The target is a YozE SAM-like domain-containing protein from Bacillaceae.

Target sequence: MHKTQIEAIFMENGLSSLYQTYEYPLYLHGLLDDNEFTEQLELFLSSYDFQDEPLPFDAFLYHYRIFNHMLKQRERSEFLPYKTQ

Starting antibody Fv (heavy chain H: and light chain L:, each numbered sequentially; target residues carry no prefix): VH: DVQLQESGPSLVKPSQTLSLTCSVTGDSVSRRRWSWIRKFPGNRLEYMGYVLASLNTYYNPSLKSRISITRDTSKNQYYLDLNSVTTEDTATYYCANISLRYWGQGTLVTVSA VL: DIVLTQSPATLSVTPGNSVSLSCRASQSIYDFVHWYQQKSHESPRLLIKYASYRLSGIPSRFRGRGRGTRFRLSINSVETEDFGMYFCQQNLFLPWTFGGGTKLEIK

Predicted complex (target, then binder):
């Protein structure tokens, strides 16, 4: 189910060929079925022009983990005060 | 490659709605995510908002809910509507994809009585 | 909102010399900074994403660096086509914001 959800997000955003290069690394990191990993994925993919200027997987994962973590903490406020952002 | 072009009025009166169209060629408007940006006199840029492929939107709170961004897949266009304009809305308006890689040429809109 | 402060506002340079442009964020945005060039009567052109990642087709004389709150764009051996406005932009926190710009002009 989660790998289908991740694949669907990439496909619906026109990134099927990029997903083919990311699928195996995502599997190795145990991320294909991670609900929390997908939460901010569409917004992150939209903040970047992956079709024409793809990132290597390690750069994608590094930036997305920061993006996802910081947005979740800002929205929840129970982890970090907004003023420290 | 992807190309964008703004169209709409160059002069709008205060209190009216500013409506702009972005025409997209080289890809389907439904497959990408889209932005509006404006540049005020004095070179200050403001990110106005976006629409996602899912139709979810974001609007800059500075626009106080006066903004709407919509799209029309059949015409391959997306739109900006800005309600209740004042002279402070005078700017050059740009459409762009959401990563701000592809930009339209920009259209100057003057708000004047 | 994240404020990006660019300095200097204007930078005069003789072609062939090198320059460095500054962008400072009001709080940490990691490396979520992107650099644009805008010449008169043209749309912005994306040069560098994520502080240091140069786009395809951008000359290697453009280099970006920085992390946290301090970022720089360097242009080695400025060419006549490089004159214009330069903006930094952040996309970590909404609303996404731009710096006030640096005008690069011929000395």
């Amino acid at each position: 189910m989660h790998k289908t959800q991740i694949e669907a997000i990439f496909m619906e955003n026109g990134l099927s060929s990029l997903y083919q290069t990311y699928e195996y690394p995502l599997y190795l990191h145990g991320l294909l079925d991670d609900n929390e990993f997908t939460e901010q994925l569409e917004l992150f993919l939209s903040s970047y022009d992956f079709q024409d200027e793809p990132l290597p997987f390690d750069a994608f994962l590094y930036h997305y983990r920061i993006f996802n973590h910081m947005l979740k903490q800002r929205e929840r406020s129970e982890f970090l005060p907004y003023k420290t952002q | 490659d992807v190309q964008l072009q703004e169209s709409g009025p160059s002069l709008v009166k205060p209190s009216q709605t500013l409506s702009l169209t972005c025409s997209v060629t080289g890809d389907s408007v439904s497959r990408r995510r889209w932005s509006w940006i404006r540049k005020f006199p004095g070179n200050r840029l403001e990110y106005m908002g976006y629409v996602l492929a899912s139709l979810n939107t974001y609007y800059n709170p500075s626009l106080k809910s006066r903004i709407s961004i919509t799209r029309d897949t059949s015409k391959n266009q997306y739109y900006l509507d800005l309600n209740s304009v004042t002279t402070e809305d005078t700017a050059t308006y740009y459409c762009a994809n959401i990563s701000l890689r592809y930009w339209g040429q920009g259209t100057l809109v003057t708000v004047s009585a | 909102d994240i404020v990006l402060t660019q300095s200097p506002a204007t930078l005069s340079v003789t072609p062939g010399n090198s320059v460095s442009l500054s962008c400072r964020a009001s709080q940490s945005i990691y490396d979520f900074v992107h650099w644009y060039q805008q010449k008169s009567h043209e749309s912005p052109r994306l040069l560098i994403k994520y502080a240091s990642y140069r786009l395809s087709g951008i000359p290697s004389r453009f280099r970006g660096r920085g992390r946290g709150t301090r970022f720089r764009l360097s242009i080695n051996s400025v060419e006549t086509e490089d004159f214009g406005m330069y903006f930094c932009q952040q996309n970590l926190f909404l609303p996404w914001t731009f710096g006030g710009g640096t005008k690069l002009e011929i000395k």

Every structure and binding change described here came from a computational model of the interface, and none was measured.

## Round 1: H:L52M + L:Y53S

H:L52, in CDR-H2, lay against the target's E42, while L:Y53, in CDR-L2, only grazed L55 and P56. Scoring H:L52M + L:Y53S suggested poorer binding than the starting design. The model could not place the variant reliably, so there were no new contacts to read, and neither change could be blamed alone.

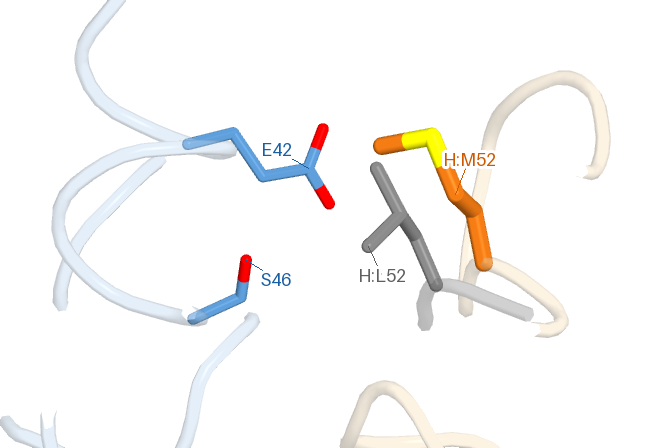
H:L52M near target E42 and S46, with the variant laid onto the earlier design's pose (old side chain gray, new one orange, target residues blue). The close-ups each come from a single predicted structure, whose polar contacts are dashed; only those that persist from model to model count as bonds in the text.

## Round 2: L:N91G

L:N91, in CDR-L3, hydrogen-bonded to the backbone of the target's S47. Essentially no effect on affinity was expected from L:N91G, and the starting design remained the running best. The glycine merely brushed F67, but L:K49 picked up a bond to the S47 backbone and L:Y50 reached F44, which may have offset the loss.

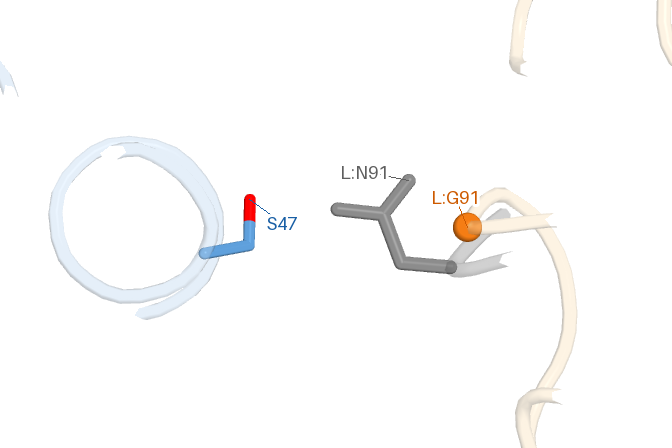
L:N91G beside target S47.

## Round 3: H:R33H + L:L92Y

H:R33, in CDR-H1, hydrogen-bonded to the side chain and backbone of the target's N13 and rested on S46. L:L92, in CDR-L3, touched F67. Given H:R33H + L:L92Y, predicted binding dropped. No dependable pose emerged. Both changes put rings where more flexible side chains had been, and either might have fitted poorly.

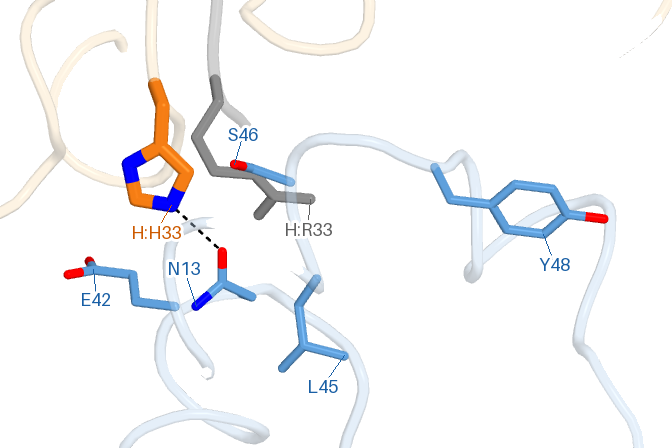
H:R33H among target N13, E42, L45 and S46.

## Round 4: L:Y53T

This change put a small, branched threonine in place of L:Y53, which skimmed the target's L55 and P56. L:Y53T was expected to leave binding about as it was, and it was not kept. The threonine made no lasting contact, while H:S99 settled against S47 and L:W96 against L43. The tyrosine ring seemed dispensable in this design.

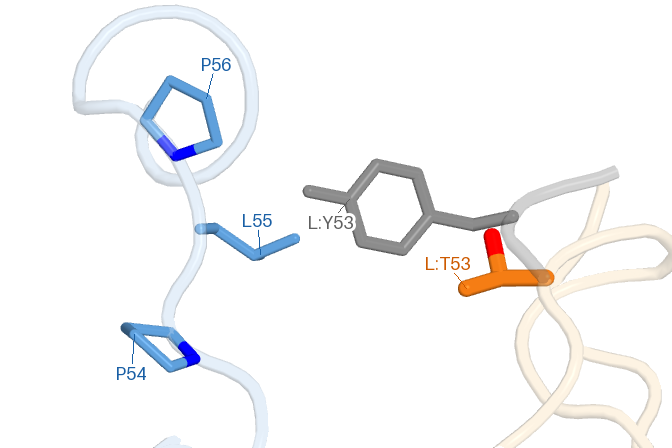
L:Y53T next to target P54, L55 and P56.

## Round 5: L:Y50V

L:Y50, in CDR-L2, sat against the target's Y48, L55 and H63, bridging a loop and a helix. Predicted affinity following L:Y50V came out lower, and the binder's position became uncertain. Valine is hydrophobic, but it probably lacked the reach and flat face needed to span that patch.

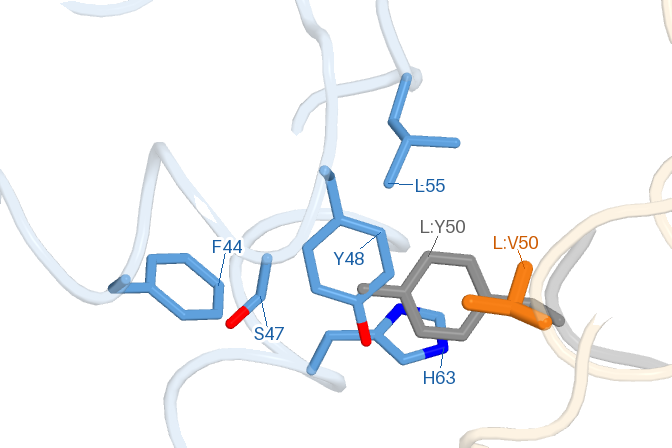
L:Y50V with target Y48, L55 and H63.

## Round 6: L:Y53F

Phenylalanine kept the ring of L:Y53, in light contact with the target's L55 and P56, and removed only its hydroxyl. In the model, L:Y53F appeared to compromise binding, and no trustworthy complex was found. The contacts did not explain this, since the hydroxyl had no identified partner on the target and threonine had been tolerated.

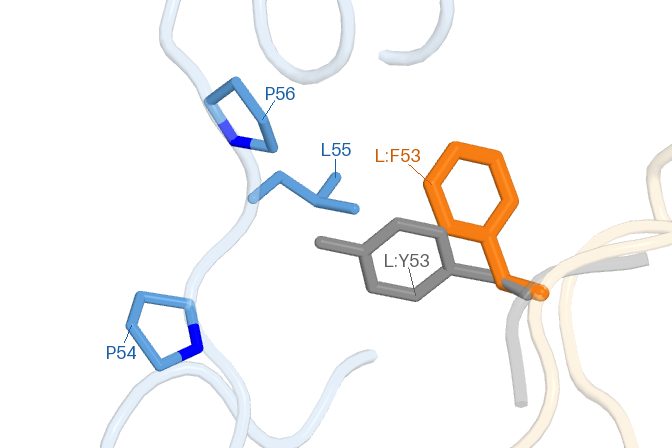
L:Y53F alongside target P54, L55 and P56.

## Round 7: L:Y50S

Here a small, polar serine replaced L:Y50, the ring lying against the target's Y48, L55 and H63. Scoring L:Y50S suggested weaker binding. The pose was again unresolved. With valine also disfavored, the loss of the broad aromatic surface was the likeliest cause, and a hydroxyl alone did not seem to make up for it.

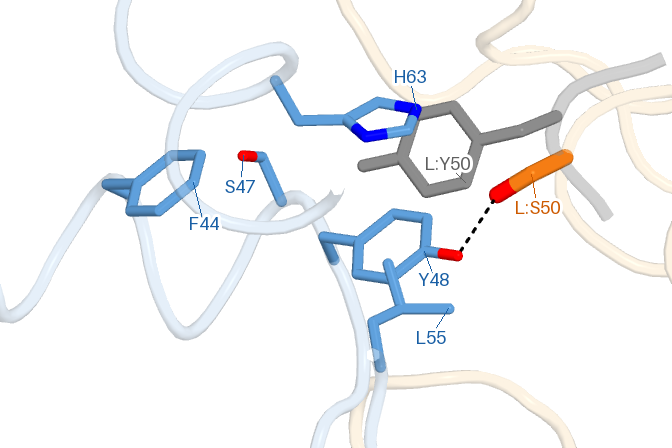
L:Y50S facing target Y48, L55 and H63.

## Round 8: L:Y53W

Tryptophan put a larger ring at L:Y53, where tyrosine just reached the target's L55 and P56. No real effect on affinity was expected from L:Y53W, so the running best stood. The indole did lie more fully against both residues, to no evident benefit. With threonine and tryptophan neutral but phenylalanine unfavorable, neither size nor aromaticity accounted for this position.

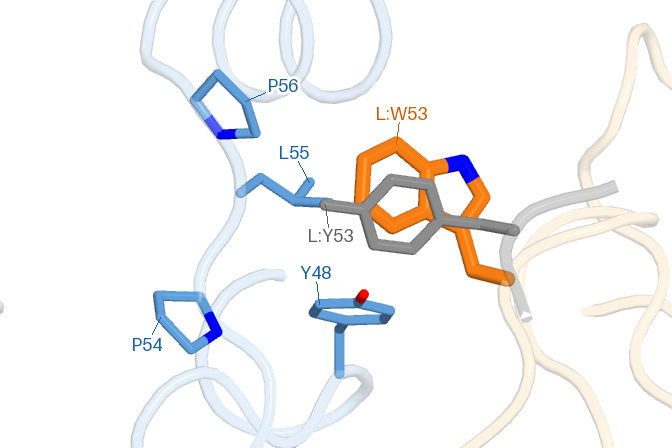
L:Y53W with target Y48, L55 and P56.

## Round 9: L:Y50H

Histidine offered a smaller, more polar ring in place of L:Y50 and its contacts with the target's Y48, L55 and H63. With L:Y50H, modelled binding fell, and the variant had no well-defined placement. Aromatic character alone was apparently insufficient, and the patch probably needed tyrosine's length and larger nonpolar face.

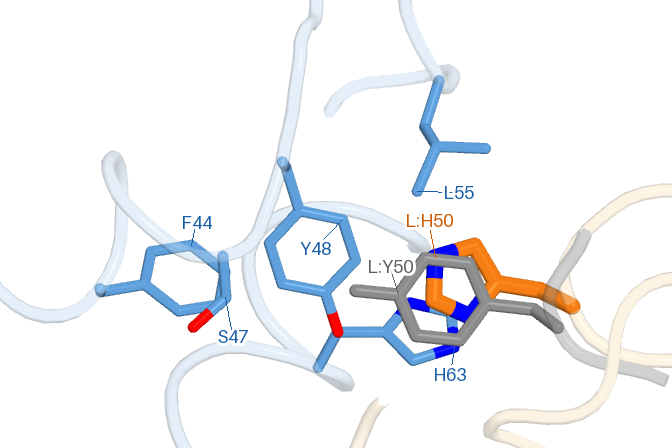
L:Y50H near target Y48, L55 and H63.

## Round 10: H:R101H + L:Y50T

H:R101, in CDR-H3, lay against the target's D49 and E53 and formed salt bridges with both. L:Y50 covered Y48, L55 and H63. H:R101H + L:Y50T was expected to weaken binding, and the resulting complex was too uncertain to interpret. Histidine is shorter than arginine and mostly uncharged, but losing L:Y50 had been costly every time, so the role of H:R101H remained open.

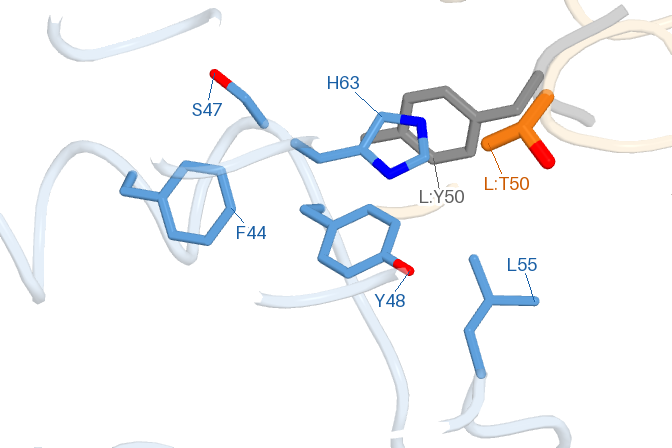
L:Y50T with target F44, Y48, L55 and H63.

## Round 11: H:R33G

Glycine removed the whole side chain of H:R33, which hydrogen-bonded to the target's N13 and leaned on S46. Predicted affinity following H:R33G turned out far higher, making this the running best.

The glycine itself only brushed S46, but its surroundings rearranged. H:R32 took up a bond to the N13 backbone, and the backbones of H:A53 and H:S54 in CDR-H2 bonded to E42. Meanwhile H:R101 lost E53, salt bridge included, and H:S99 left Y48. Despite its hydrogen bonds, the bulky arginine had probably held the heavy chain off the helix carrying E42 and S46.

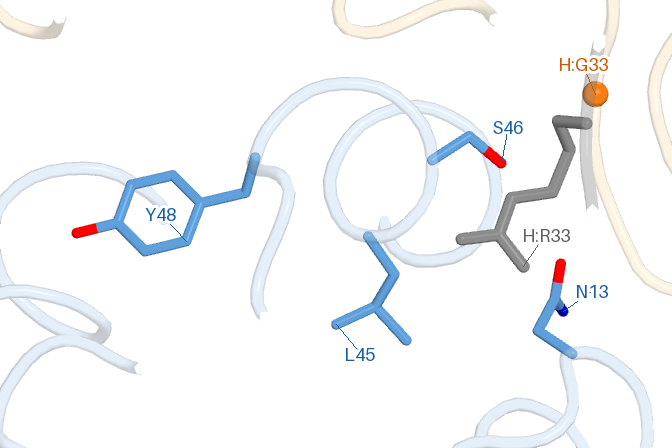
H:R33G with target N13, L45 and S46.

## Round 12: H:R32L

In the running best, H:R32 of CDR-H1 hydrogen-bonded to the backbone of the target's N13. H:R32L appeared to boost binding in the model and was carried forward with H:R33G.

The leucine nestled against N13, L15 and S46 and bonded to N13 through its own backbone. H:R31 also engaged N13, and L:K49 met Y48. A compact hydrophobic side chain likely suited the surface around L15 better than a long charged one. The gain came despite H:R101 losing its salt bridge to D49, and H:S99 losing its backbone bond to S46 and its packing against D49.

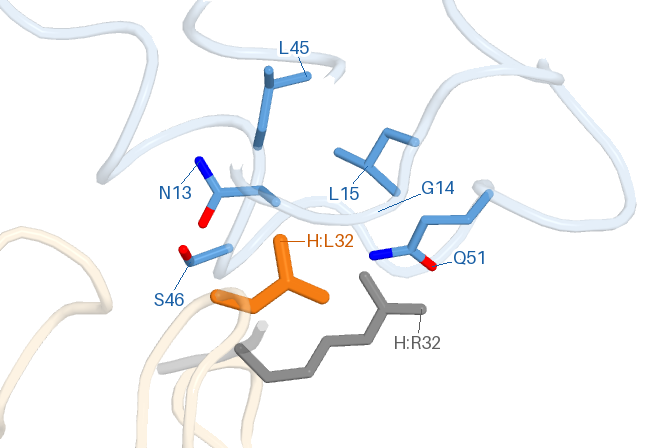
H:R32L among target N13, L15 and S46.

## Round 13: L:L94I

L:L94, in CDR-L3, held the target's R74 through a backbone hydrogen bond. Scoring L:L94I suggested roughly unchanged binding, and the change was not adopted. Isoleucine kept that bond and added contact with L71 and R74, while H:S99 regained its backbone bond to S46. However, H:A53 let go of E42, L:K49 of Y48 and L:Y53 of H63, so gains and losses plausibly cancelled.

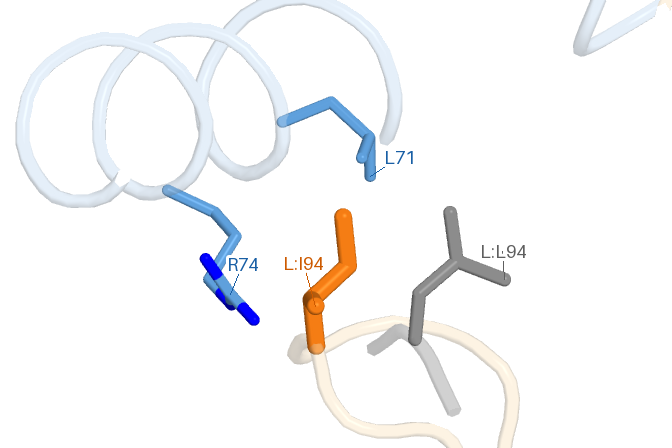
L:L94I beside target L71 and R74.

## Round 14: H:L32W + H:S99H

H:L32 fitted against the target's N13, L15 and S46, with a backbone bond to N13. H:S99, in CDR-H3, touched S47 and hydrogen-bonded to D49. The expected effect of H:L32W + H:S99H on affinity was strongly detrimental. The model found no convincing way to seat the variant. Both changes added bulk close to the target, so crowding was plausible, though it could not be assigned to either.

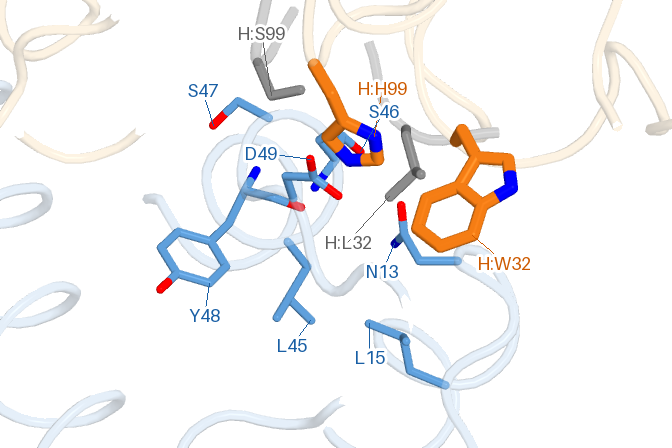
H:L32W + H:S99H with target N13, L15, S46, S47 and D49.

## Round 15: H:G33R + H:I98L

H:G33 had only slight contact with the target's S46, and H:I98, in CDR-H3, rested on L43 and S46. Given H:G33R + H:I98L, predicted binding dropped sharply.

The restored arginine again bonded to N13 and touched S46, while the leucine kept only S46. H:R31 and H:L32 lost their hydrogen bonds to N13, and H:L32 came away from L15. A new salt bridge from H:R101 to D52 and contact between L:W96 and S47 did not compensate. Round 11 pointed to the arginine displacing its neighbors, although H:I98L may have contributed.

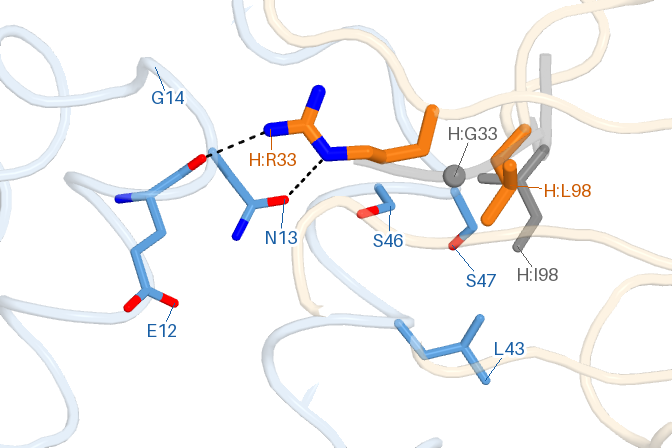
H:G33R + H:I98L with target N13, L43 and S46.

## Round 16: H:I98G + L:S56G

H:I98 lay against the target's L43 and S46, and L:S56, in CDR-L2, by now only skimmed E53. H:I98G + L:S56G was expected to improve binding, and both changes joined the running best.

H:G98 lightly touched S46 and S47, and L:G56 stayed in faint contact with E53. H:S99 recovered its backbone-to-backbone bond with S46, while L:Y53 lost H63. Removing the isoleucine may have let CDR-H3 settle closer to the helix, but neither change was tested alone.

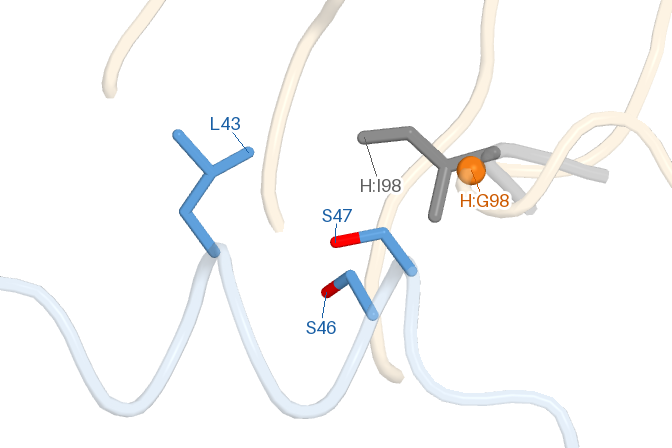
H:I98G next to target L43, S46 and S47.

## Round 17: H:L32H + L:N91Y

H:L32 sat against the target's N13, L15 and S46 and kept its backbone bond to N13. L:N91 now just grazed S47 and F67. Computed affinity following H:L32H + L:N91Y turned out much lower, with no reliable binding geometry. Histidine may have been too polar or rigid beside L15, or tyrosine too large beside S47. The pair did not distinguish these possibilities.

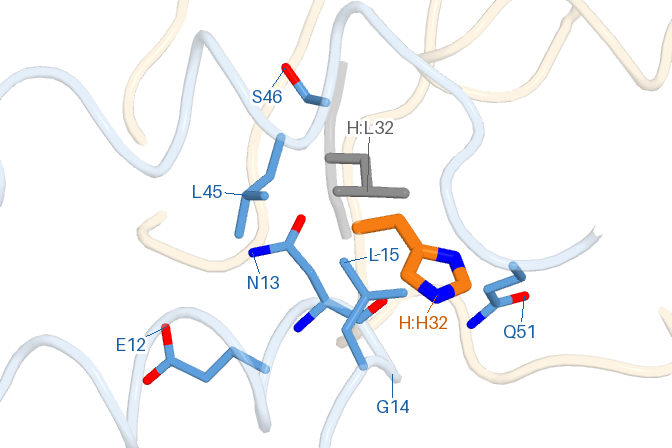
H:L32H among target N13, L15 and S46.

## Round 18: H:G98Q + H:R101N

H:G98 was in slight contact with the target's S46 and S47, and H:R101 rested against D49. In the model, H:G98Q + H:R101N appeared to compromise binding, so the running best was retained.

The glutamine pressed against S46, and the asparagine hardly reached D49. L:K49 lost its contact and salt bridge with D49, and L:Y53 left F50, although L:R67 bonded to Y62 and L:W96 met S47. Renewed bulk at H:98, the loss of positive charge near D49, or both could have loosened the hold on this loop.

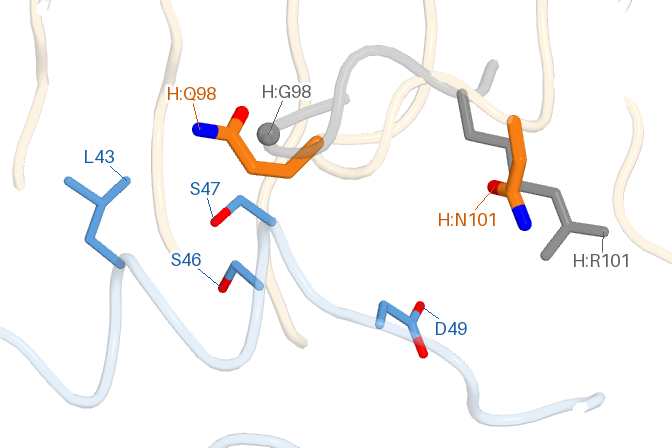
H:G98Q + H:R101N with target L43, S46, S47 and D49.

## The overall best design

The best design came from round 16 and carried H:R32L + H:R33G + H:I98G + L:S56G. It was predicted to bind far better than the start, with a confidently modelled interface.

Final sequence: VH: DVQLQESGPSLVKPSQTLSLTCSVTGDSVSRLGWSWIRKFPGNRLEYMGYVLASLNTYYNPSLKSRISITRDTSKNQYYLDLNSVTTEDTATYYCANGSLRYWGQGTLVTVSA VL: DIVLTQSPATLSVTPGNSVSLSCRASQSIYDFVHWYQQKSHESPRLLIKYASYRLGGIPSRFRGRGRGTRFRLSINSVETEDFGMYFCQQNLFLPWTFGGGTKLEIK

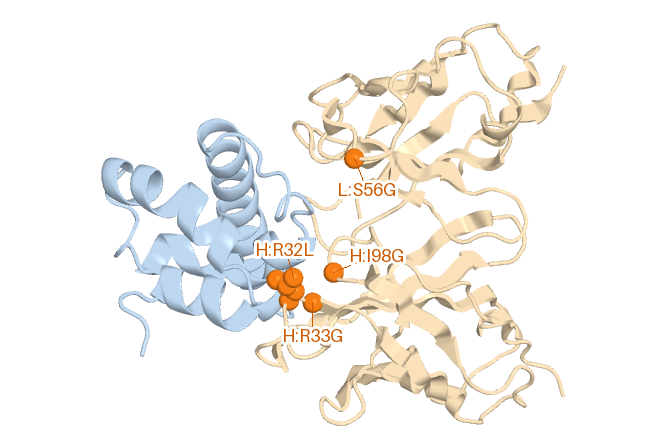
The whole final complex, with the target pale blue, the binder pale orange and side chains that differ from the start shown as orange spheres.

## What this target wants

The predictions favored a close approach to the target's E42–S47 helix, with much of the hydrogen bonding done by the binder's backbone: H:G33 and H:S99 to S46, and H:A53 and H:S54 to E42. Glycine at H:33 had the strongest support, while glycine at H:98 helped only as part of a pair with L:S56G. Beside them, the patch at N13 and L15 suited a compact hydrophobic residue, H:L32, and H:Y50, H:L52 and L:W96 covered L43.

On the light chain, the predictions favored keeping tyrosine at L:50, finally set against Y48, F50 and H63. Aromatic and aliphatic side chains at L:Y30, L:F32, L:L92 and L:F93 covered the helical face bearing I66, F67 and M70, flanked by hydrogen bonds from L:D31 to H63 and from the L:L94 backbone to R74. The acidic D49 was met by L:K49, H:R101 and H:S99. Most of these residues were never changed alone, so their importance was inferred from the modelled complex.

The predictions argued against arginine at H:33 and smaller side chains at L:50 and, less certainly because the changes were paired, against rings at H:32 or added bulk at H:98 and H:99. Extra contact at L:53 or L:94 brought no expected gain, and giving up a salt bridge was acceptable when the neighboring loops appeared to fit better.